# Recognizing the loops of a fungal methyltransferase

A surface made of loops poses a mixed chemical problem. Prolines and hydrophobic side chains lie beside polar backbone groups, so a partner must cover the nonpolar patches while replacing the hydrogen bonds of any water it displaces. The target here is an S-adenosyl-L-methionine-dependent methyltransferase from Pleosporales, and its partner is a helical minibinder of 87 residues. All structures and effects on binding are computed rather than measured, and they may be mistaken.

Target sequence: MSVDPSNVTAPKSAAPTQNQDRLKQHFAGRPESVHASRWDDLWKAGDFLPWDRGYTNPALIDTLHEKKELLGSPLKSDGSRKRALVPGCGKGYDLALLAAHGYDAYGIEISENAATAARKYLENPGEGKEGEYKVKDEKVGKGKTEIVLGDFFKDEWAQGAGGIGEGFDLIYDITFLSALPISLRATWAARMAELLAPTGILICLEFPTHKPLLSGGPPFPLPSVVYEELFKRPGEEISYDDAGKVVKSDKGESEEALVRVGYWKPARTHQVGIINGEVKDFVSVWKHK

Starting binder: GFDGFEDILLNDPHFSEYLEFLYDVLSSIYKDSGLKDKIKKVIQELRDNQDQFKNFEDFMKTFEEAAKKYGLPEFTNEQFNQLMFYL

The predicted pose of the binder on its target:
């Protein structure tokens, strides 16, 4: 089916108010327990997917290429592949990239339609926009990609990844936390800590860091201090003042804390992370205390 | 919840911050190609009509009318998606 008839009429019919109301109406006034079906409805329709940029974020490409000392080998000491997890993976661009680097990459999607689209994409993803899906080290080889359907916060999807076991060796968050209601942030942090293997590395693409704090979402504003406070005591609620700014806790780190071992502005990122030529995104890298 | 916009409508400092953010987003979308004065006029019209907005739909309707009035180019599909991802 061609997009041409819709493209011919798009400038005339594509009212920003109509599409923004459609996204907000999908989530407004609903209990958090129904958000999964609302995201699935958007994927089913297929005509309004503003979060799908069509390619993996260049910040991750550069991180995997340039930060090997921080990230370590994609292979365990016994030669088996490390497992990577991408919650809310969309079409799975990041899985193809991680597999090219040698990880067995698993993507969790709650949307059946998104999972179907991702499996289809991953059957023949090509070489990527800049060759990023080509095997990076022939001696390591390419890992597999796998889409597991389920709720990130529950364990049913884990059977498709071979179980949780000791956790995942790499977890990558991009636009997943920012899509969650703010009330789920503490639960997300606890879940990340639970899923991250003892020697695992969590990479976050922090976006949108500069969106007005009370503007709502999705995507909900995520200045870096939110990650810092969430990971200080994973599972504990963090406080916000009337302006939406994080009120930093004077408590110390819990035993479950994730500690930041890397933090930088990427040289490249998706266009939505760049305002007037300035990168607004951060990459942060976390591990168990 | 998801309802952030109505709260910022009722609070001038937050609405001003939202408009400054929109200015930056529009400048980035159009790549600051000499449209800066037109964008400022659109933003000022949104500020001048703050008391008329009941919801986001009213806001975006005024935005579209102001953009046409002051001669901002129509968004391509990609530019529109970029704008909506921020708003």
């Amino acid at each position: 089916m061609s997009v041409d008839p819709s493209n011919v009429t798009a400038p005339k019919s594509a009212a920003p108010t109509q599409n923004q109301d459609r996204l907000k109406q999908h989530f407004a006034g609903r209990p958090e327990s129904v958000h999964a079906s609302r995201w699935d409805d958007l994927w089913k329709a297929g005509d309004f997917l503003p979060w799908d940029r069509g390619y993996t974020n260049p910040a991750l490409i550069d991180t995997l290429h340039e930060k090997k000392e921080l990230l370590g080998s994609p292979l365990k000491s016994d030669g088996s592949r490390k497992r990577a997890l991408v919650p809310g993976c969309g079409k799975g661009y990041d899985l193809a990239l991680l597999a090219a680097h040698g990880y067995d990459a698993y993507g969790i999607e709650i949307s059946e339609n998104a999972a179907t689209a991702a499996r289809k994409y991953l059957e023949n993803p090509g070489e990527g926009k800049e060759g990023e899906y080509k095997v990076k080290d022939e001696k390591v080889g390419k890992g597999k990609t796998e889409i597991v359907l389920g709720d990130f916060f529950k364990d049913e999807w884990a059977q498709g990844a071979g179980g949780i076991g000791e956790g995942f060796d790499l977890i990558y968050d991009i636009t997943f936390l920012s899509a969650l209601p703010i009330s789920l942030r503490a639960t997300w942090a606890a879940r990340m800590a639970e899923l991250l293997a003892p020697t695992g590395i969590l990479i976050c693409l922090e976006f949108p860091t500069h969106k007005p704090l009370l503007s709502g979402g999705p995507p909900f504003p995520l200045p870096s201090v939110v990650y810092e406070e969430l990971f200080k005591r994973p599972g504990e609620e963090i406080s916000y003042d009337d302006a939406g700014k994080v009120v930093k806790s004077d408590k110390g780190e819990s035993e479950e804390a994730l500690v930041r071992v890397g933090y930088w502005k990427p040289a490249r990122t998706h266009q939505v992370g760049i305002i007037n030529g300035e990168v607004k995104d951060f990459v942060s890298v976390w591990k168990h205390k | 919840g998801f309802d952030g916009f109505e709260d910022i409508l009722l609070n001038d400092p937050h609405f001003s911050e939202y408009l400054e953010f929109l200015y930056d987003v529009l400048s980035s979308i159009y790549k600051d190609s000499g449209l800066k004065d037109k964008i400022k006029k659109v933003i000022q019209e949104l500020r001048d009509n703050q008391d008329q907005f009941k919801n986001f739909e009213d806001f975006m309707k005024t935005f579209e009318e102001a953009a046409k009035k002051y001669g901002l180019p129509e968004f391509t599909n990609e530019q529109f998606n970029q704008l909506m991802f921020y708003l």

Each mutant is made from, and compared with, the parent, meaning the best binder so far. Replacements are always in the binder.

## The amino terminus and the helical faces

Gly4Ser adds a side chain to a loop residue that only grazes target Leu214. The replacement is predicted to be harmless. The binder shifts, gaining some contacts and losing others, while the serine finds no lasting partner.

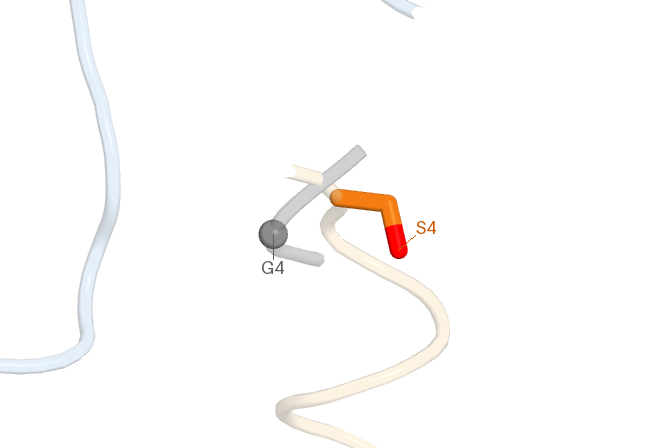
Gly4Ser, with the old residue gray and the new orange; target residues, blue in close-ups, are too distant to appear. Only one of the repeated predictions is pictured each time, with dashes for its possible hydrogen bonds; some don't hold up in repeat predictions, and the text doesn't count them.

Glu64Asn shortens and neutralizes a helix 4 residue that rests against target Pro16. The predicted effect is strongly negative. No reliable pose emerges; lost packing or asparagine's low helix propensity may be responsible.

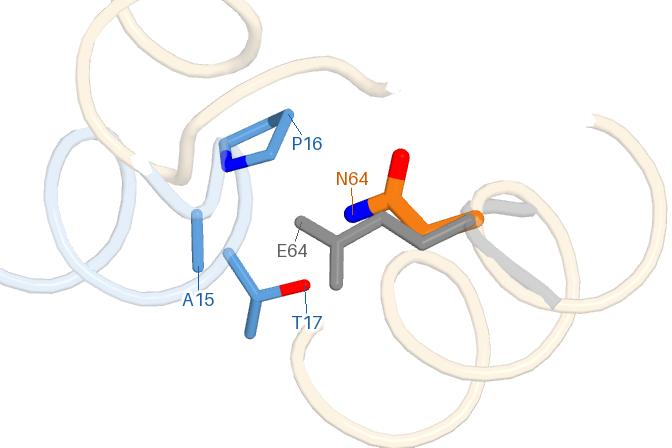
Glu64Asn with target Ala15, Pro16 and Thr17.

Gly4Thr puts a branched side chain on the glycine near target Leu214. It is predicted to be tolerated, without gain, and the parent stays. Again the pose moves and the new residue makes no steady contact, suggesting that a small hydroxyl side chain adds little here.

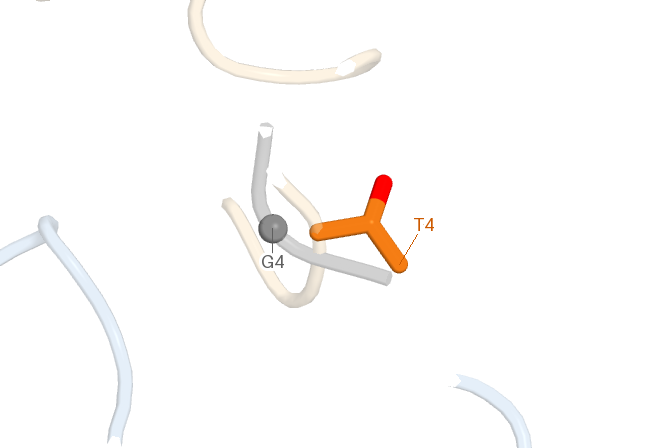
Gly4Thr, with no target residue near enough to draw.

Glu78Met removes a charge from helix 5, where the glutamate has no persistent target contact. This is predicted to be harmful. The mutant cannot be placed with confidence, and the parent's contacts do not explain why.

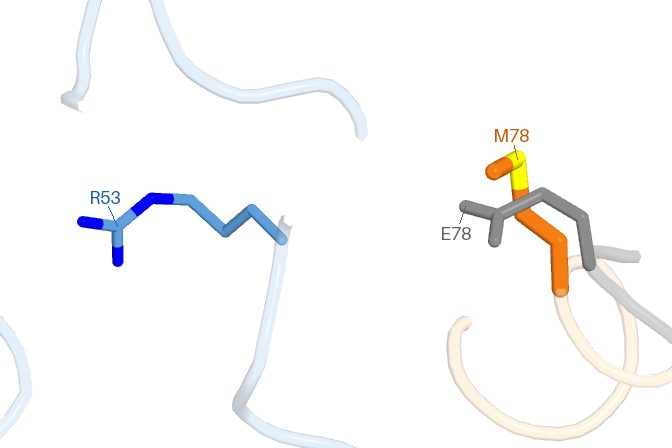
Glu78Met with target Arg53.

Ser28Trp and Phe80Val come together. Ser28, in helix 2, touches target Ile275 and hydrogen-bonds to the backbone of Ile274 and Asn276; Phe80, in helix 5, covers target Ala15, Pro16 and Asn19. The pair is predicted to be damaging, and the pose becomes uncertain. Tryptophan may crowd a polar site, or valine may cover too little, but the effects cannot be separated.

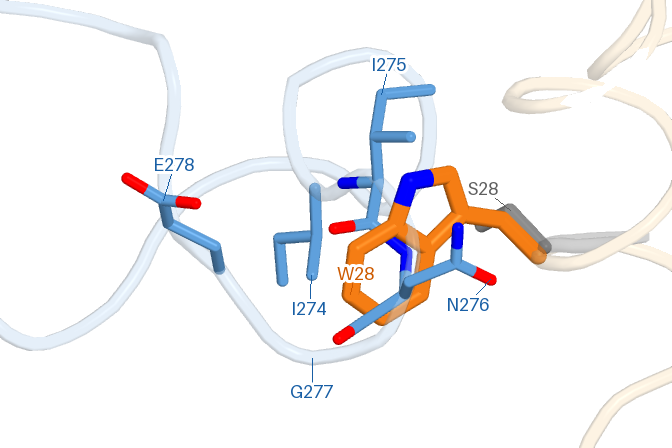
Ser28Trp with target Ile274, Ile275 and Asn276.

## Around target Pro212 and Pro50

Phe21Tyr adds a hydroxyl to a helix 2 ring lying against target His210, Lys211 and Pro212. The predicted effect is strongly positive, and this mutant becomes the parent. The ring keeps the same neighbors, but the binder settles differently. The backbone of its Phe2 and Asp3 now hydrogen-bonds to that of target Gly217, and Asp3 meets target Phe220, while some contacts lapse, including binder Phe56 with target Gln20. No hydrogen bond to the target is evident for the hydroxyl, so the benefit may come through this repositioning.

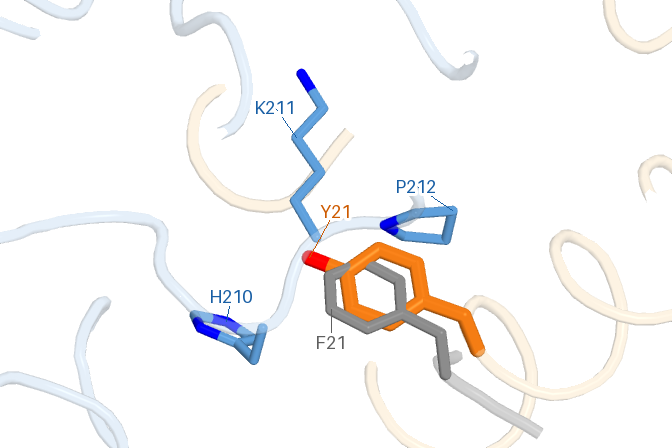
Phe21Tyr with target His210, Lys211 and Pro212.

Phe85Met exchanges a ring for a flexible thioether in helix 5, amid target Pro50, Thr175, Phe207 and Val272. It is predicted to be helpful and is carried forward. As the pose adjusts, methionine reaches target Trp51 in place of Thr175 and retains the other contacts. A pliable chain probably fits this largely nonpolar patch better than a rigid ring.

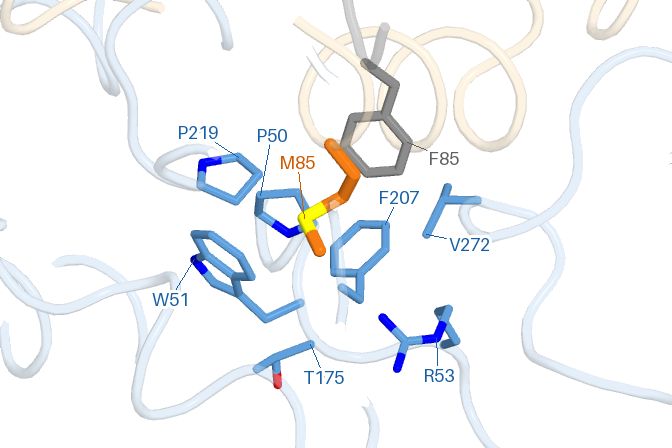
Phe85Met among target Pro50, Trp51, Thr175, Phe207 and Val272.

## The target loops bearing Ser215 and Asn276

Asp3Glu lengthens the loop residue that meets target Gly217 and Phe220, while Ser28Thr adds a methyl group beside target Ile275 and Asn276. Together they are predicted to be advantageous, and both enter the parent. Glu3 preserves the aspartate's contacts in a shifted pose. Thr28 lies against Ile275 and hydrogen-bonds to Asn276, which also gains a bond from binder Asp24. This polar network may explain the gain, although this mutant alone cannot assign credit.

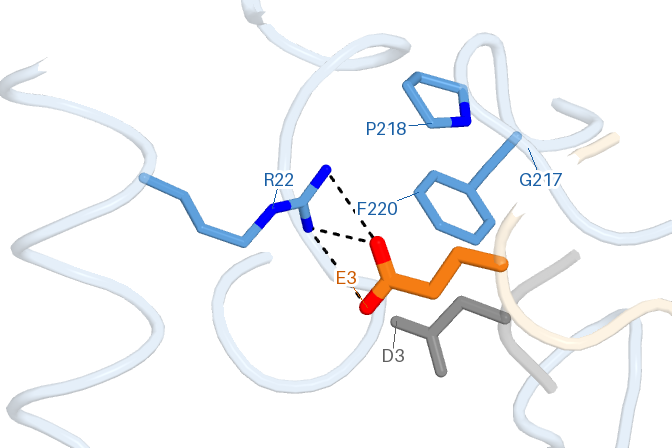
Asp3Glu with target Arg22, Gly217, Pro218 and Phe220.

Ile8Phe enlarges a helix 1 residue touching target Leu214 and Ser215. Its companion, Asp24Gln, alters a helix 2 residue that contacts target Ile275 and bonds to Asn276. Their predicted effect is negative. Phe8 additionally reaches target Pro212, but Gln24 keeps only the hydrogen bond, and binder Phe5 leaves target Ser215. Either larger side chain could disturb the fit.

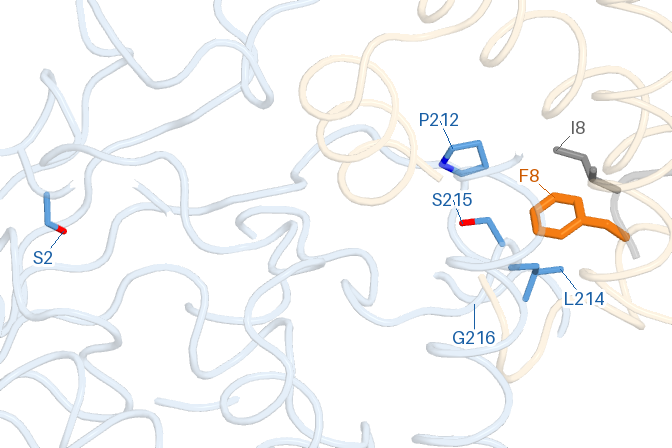
Ile8Phe with target Pro212, Leu214, Ser215 and Gly216.

Asp7Tyr, at a helix 1 position without a steady partner, accompanies Thr28Ala, which trims the side chain engaging target Ile275 and Asn276. The combination is predicted to be very damaging. Tyr7 finds target Leu214, but the binder moves, and Ala28 holds only a backbone hydrogen bond to target Gln271. Losing the threonine's interactions is a plausible cause, though the tyrosine may contribute.

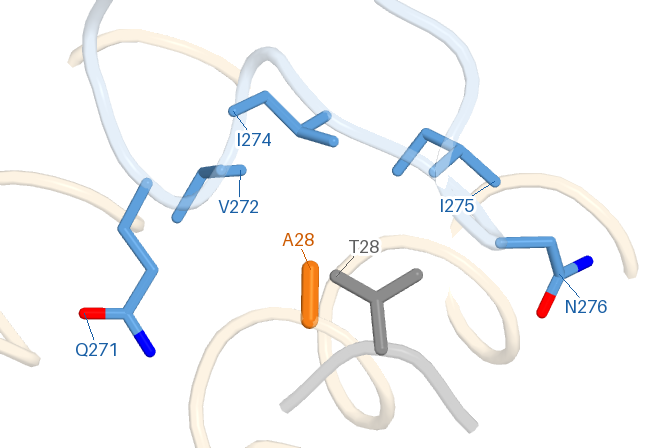
Thr28Ala with target Gln271, Ile275 and Asn276.

## The binder's chain ends

Tyr86Gln removes a helix 5 ring that rests on target Val272 and Ile275 and directs its hydroxyl to the backbone of Gln271 and Ile274. This is predicted to be severely harmful. No dependable pose is found. Glutamine can form hydrogen bonds, but presumably lacks the reach and broad nonpolar face needed here.

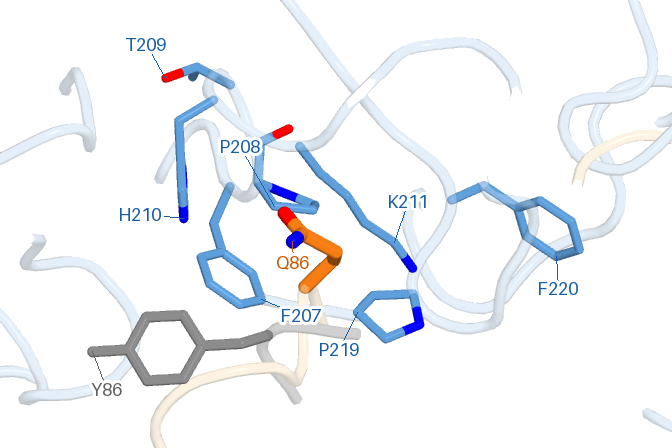
Tyr86Gln with target Phe207, His210, Lys211 and Pro219.

Leu87Phe enlarges the carboxy-terminal residue, whose backbone hydrogen-bonds to target Lys211. Here the predicted effect is strongly negative. That bond survives, yet binder Phe5 loses target Ser215 and binder Asn81 loses target Phe48. The local contacts offer no explanation for so large a penalty.

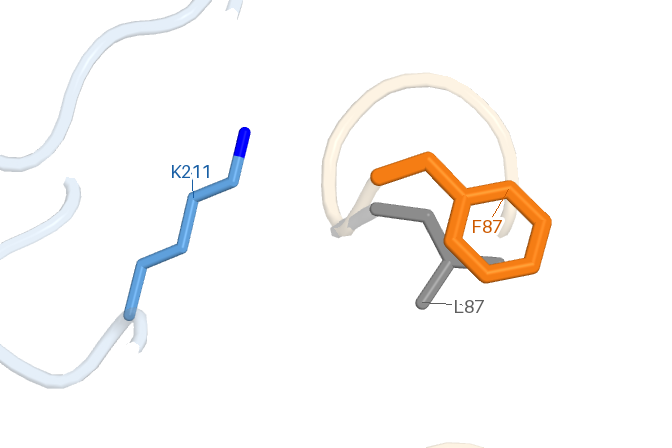
Leu87Phe with target Lys211.

Phe5Ile replaces the helix 1 ring that leans on target Ser215. It is predicted to be harmful. Isoleucine merely brushes target Leu214 and Ser215, and in the altered pose binder Phe2 loses its bond to target Gly217 while Glu3 leaves target Phe220. The ring may help hold the amino terminus against this loop.

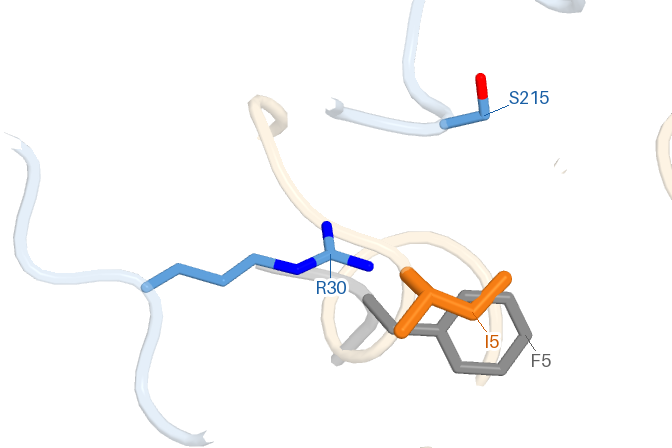
Phe5Ile with target Arg30 and Ser215.

## Helices 2 and 4

Thr28Ser restores the original residue beside target Ile275 and Asn276, leaving binder Glu3 in place. The reversion is predicted to be damaging. Serine still touches both target residues and bonds to Asn276, but the bond from binder Asp24 disappears. This isolates a contribution from threonine's methyl group, which may steady the local geometry.

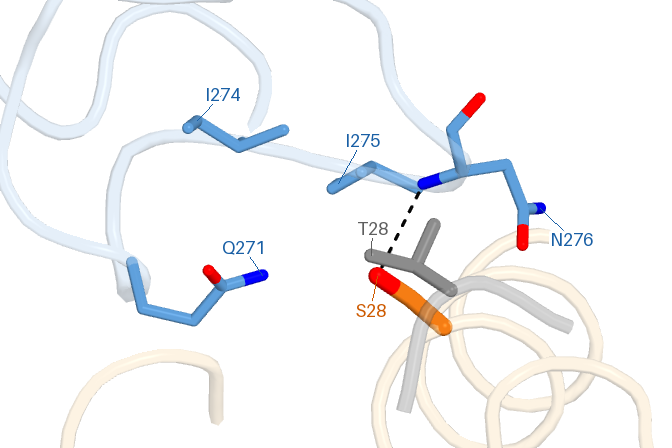
Thr28Ser with target Gln271, Ile274, Ile275 and Asn276.

Lys61Gln neutralizes a helix 4 residue with no regular target contact. The predicted effect is neutral, and the parent is retained. Glutamine likewise finds no partner, consistent with a position outside the interface.

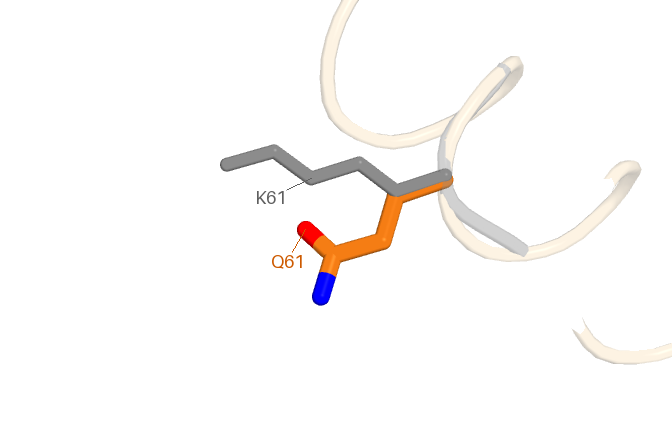
Lys61Gln, with no target residue close enough to show.

## The interface as a whole

The best design carries Asp3Glu, Phe21Tyr, Ser28Thr and Phe85Met. It is predicted to be far better than the starting binder, and its interface is modelled with confidence.

Final binder: GFEGFEDILLNDPHFSEYLEYLYDVLSTIYKDSGLKDKIKKVIQELRDNQDQFKNFEDFMKTFEEAAKKYGLPEFTNEQFNQLMMYL

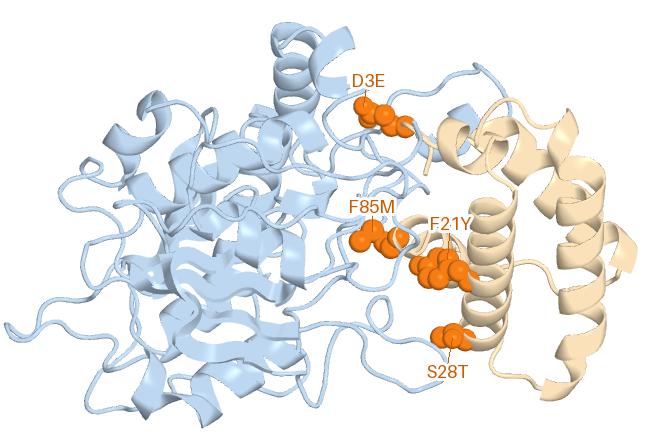
The final complex, with the target pale blue, the binder pale orange and side chains that differ from the start as orange spheres.

The predictions favor a binder that combines nonpolar packing with hydrogen bonds to the target's loop backbone. They prefer tyrosine at binder position 21 against target His210 through Pro212, and flexible methionine at 85 among target Pro50, Trp51, Phe207 and Val272. Around target Ile275, they favor the ring and hydroxyl of binder Tyr86 and a small, branched, hydrogen-bonding threonine at 28, supported by Asp24. Binder Phe5 appears to help the amino-terminal backbone pair with target Gly217.

The same predictions discourage phenylalanine at binder position 87, asparagine at 64 and methionine at 78, where the retained glutamate forms a salt bridge with target Arg53 in the final model. Added bulk at 8 and 24 is disfavored when introduced together, while the polar replacements tried at 4 and 61 make little difference.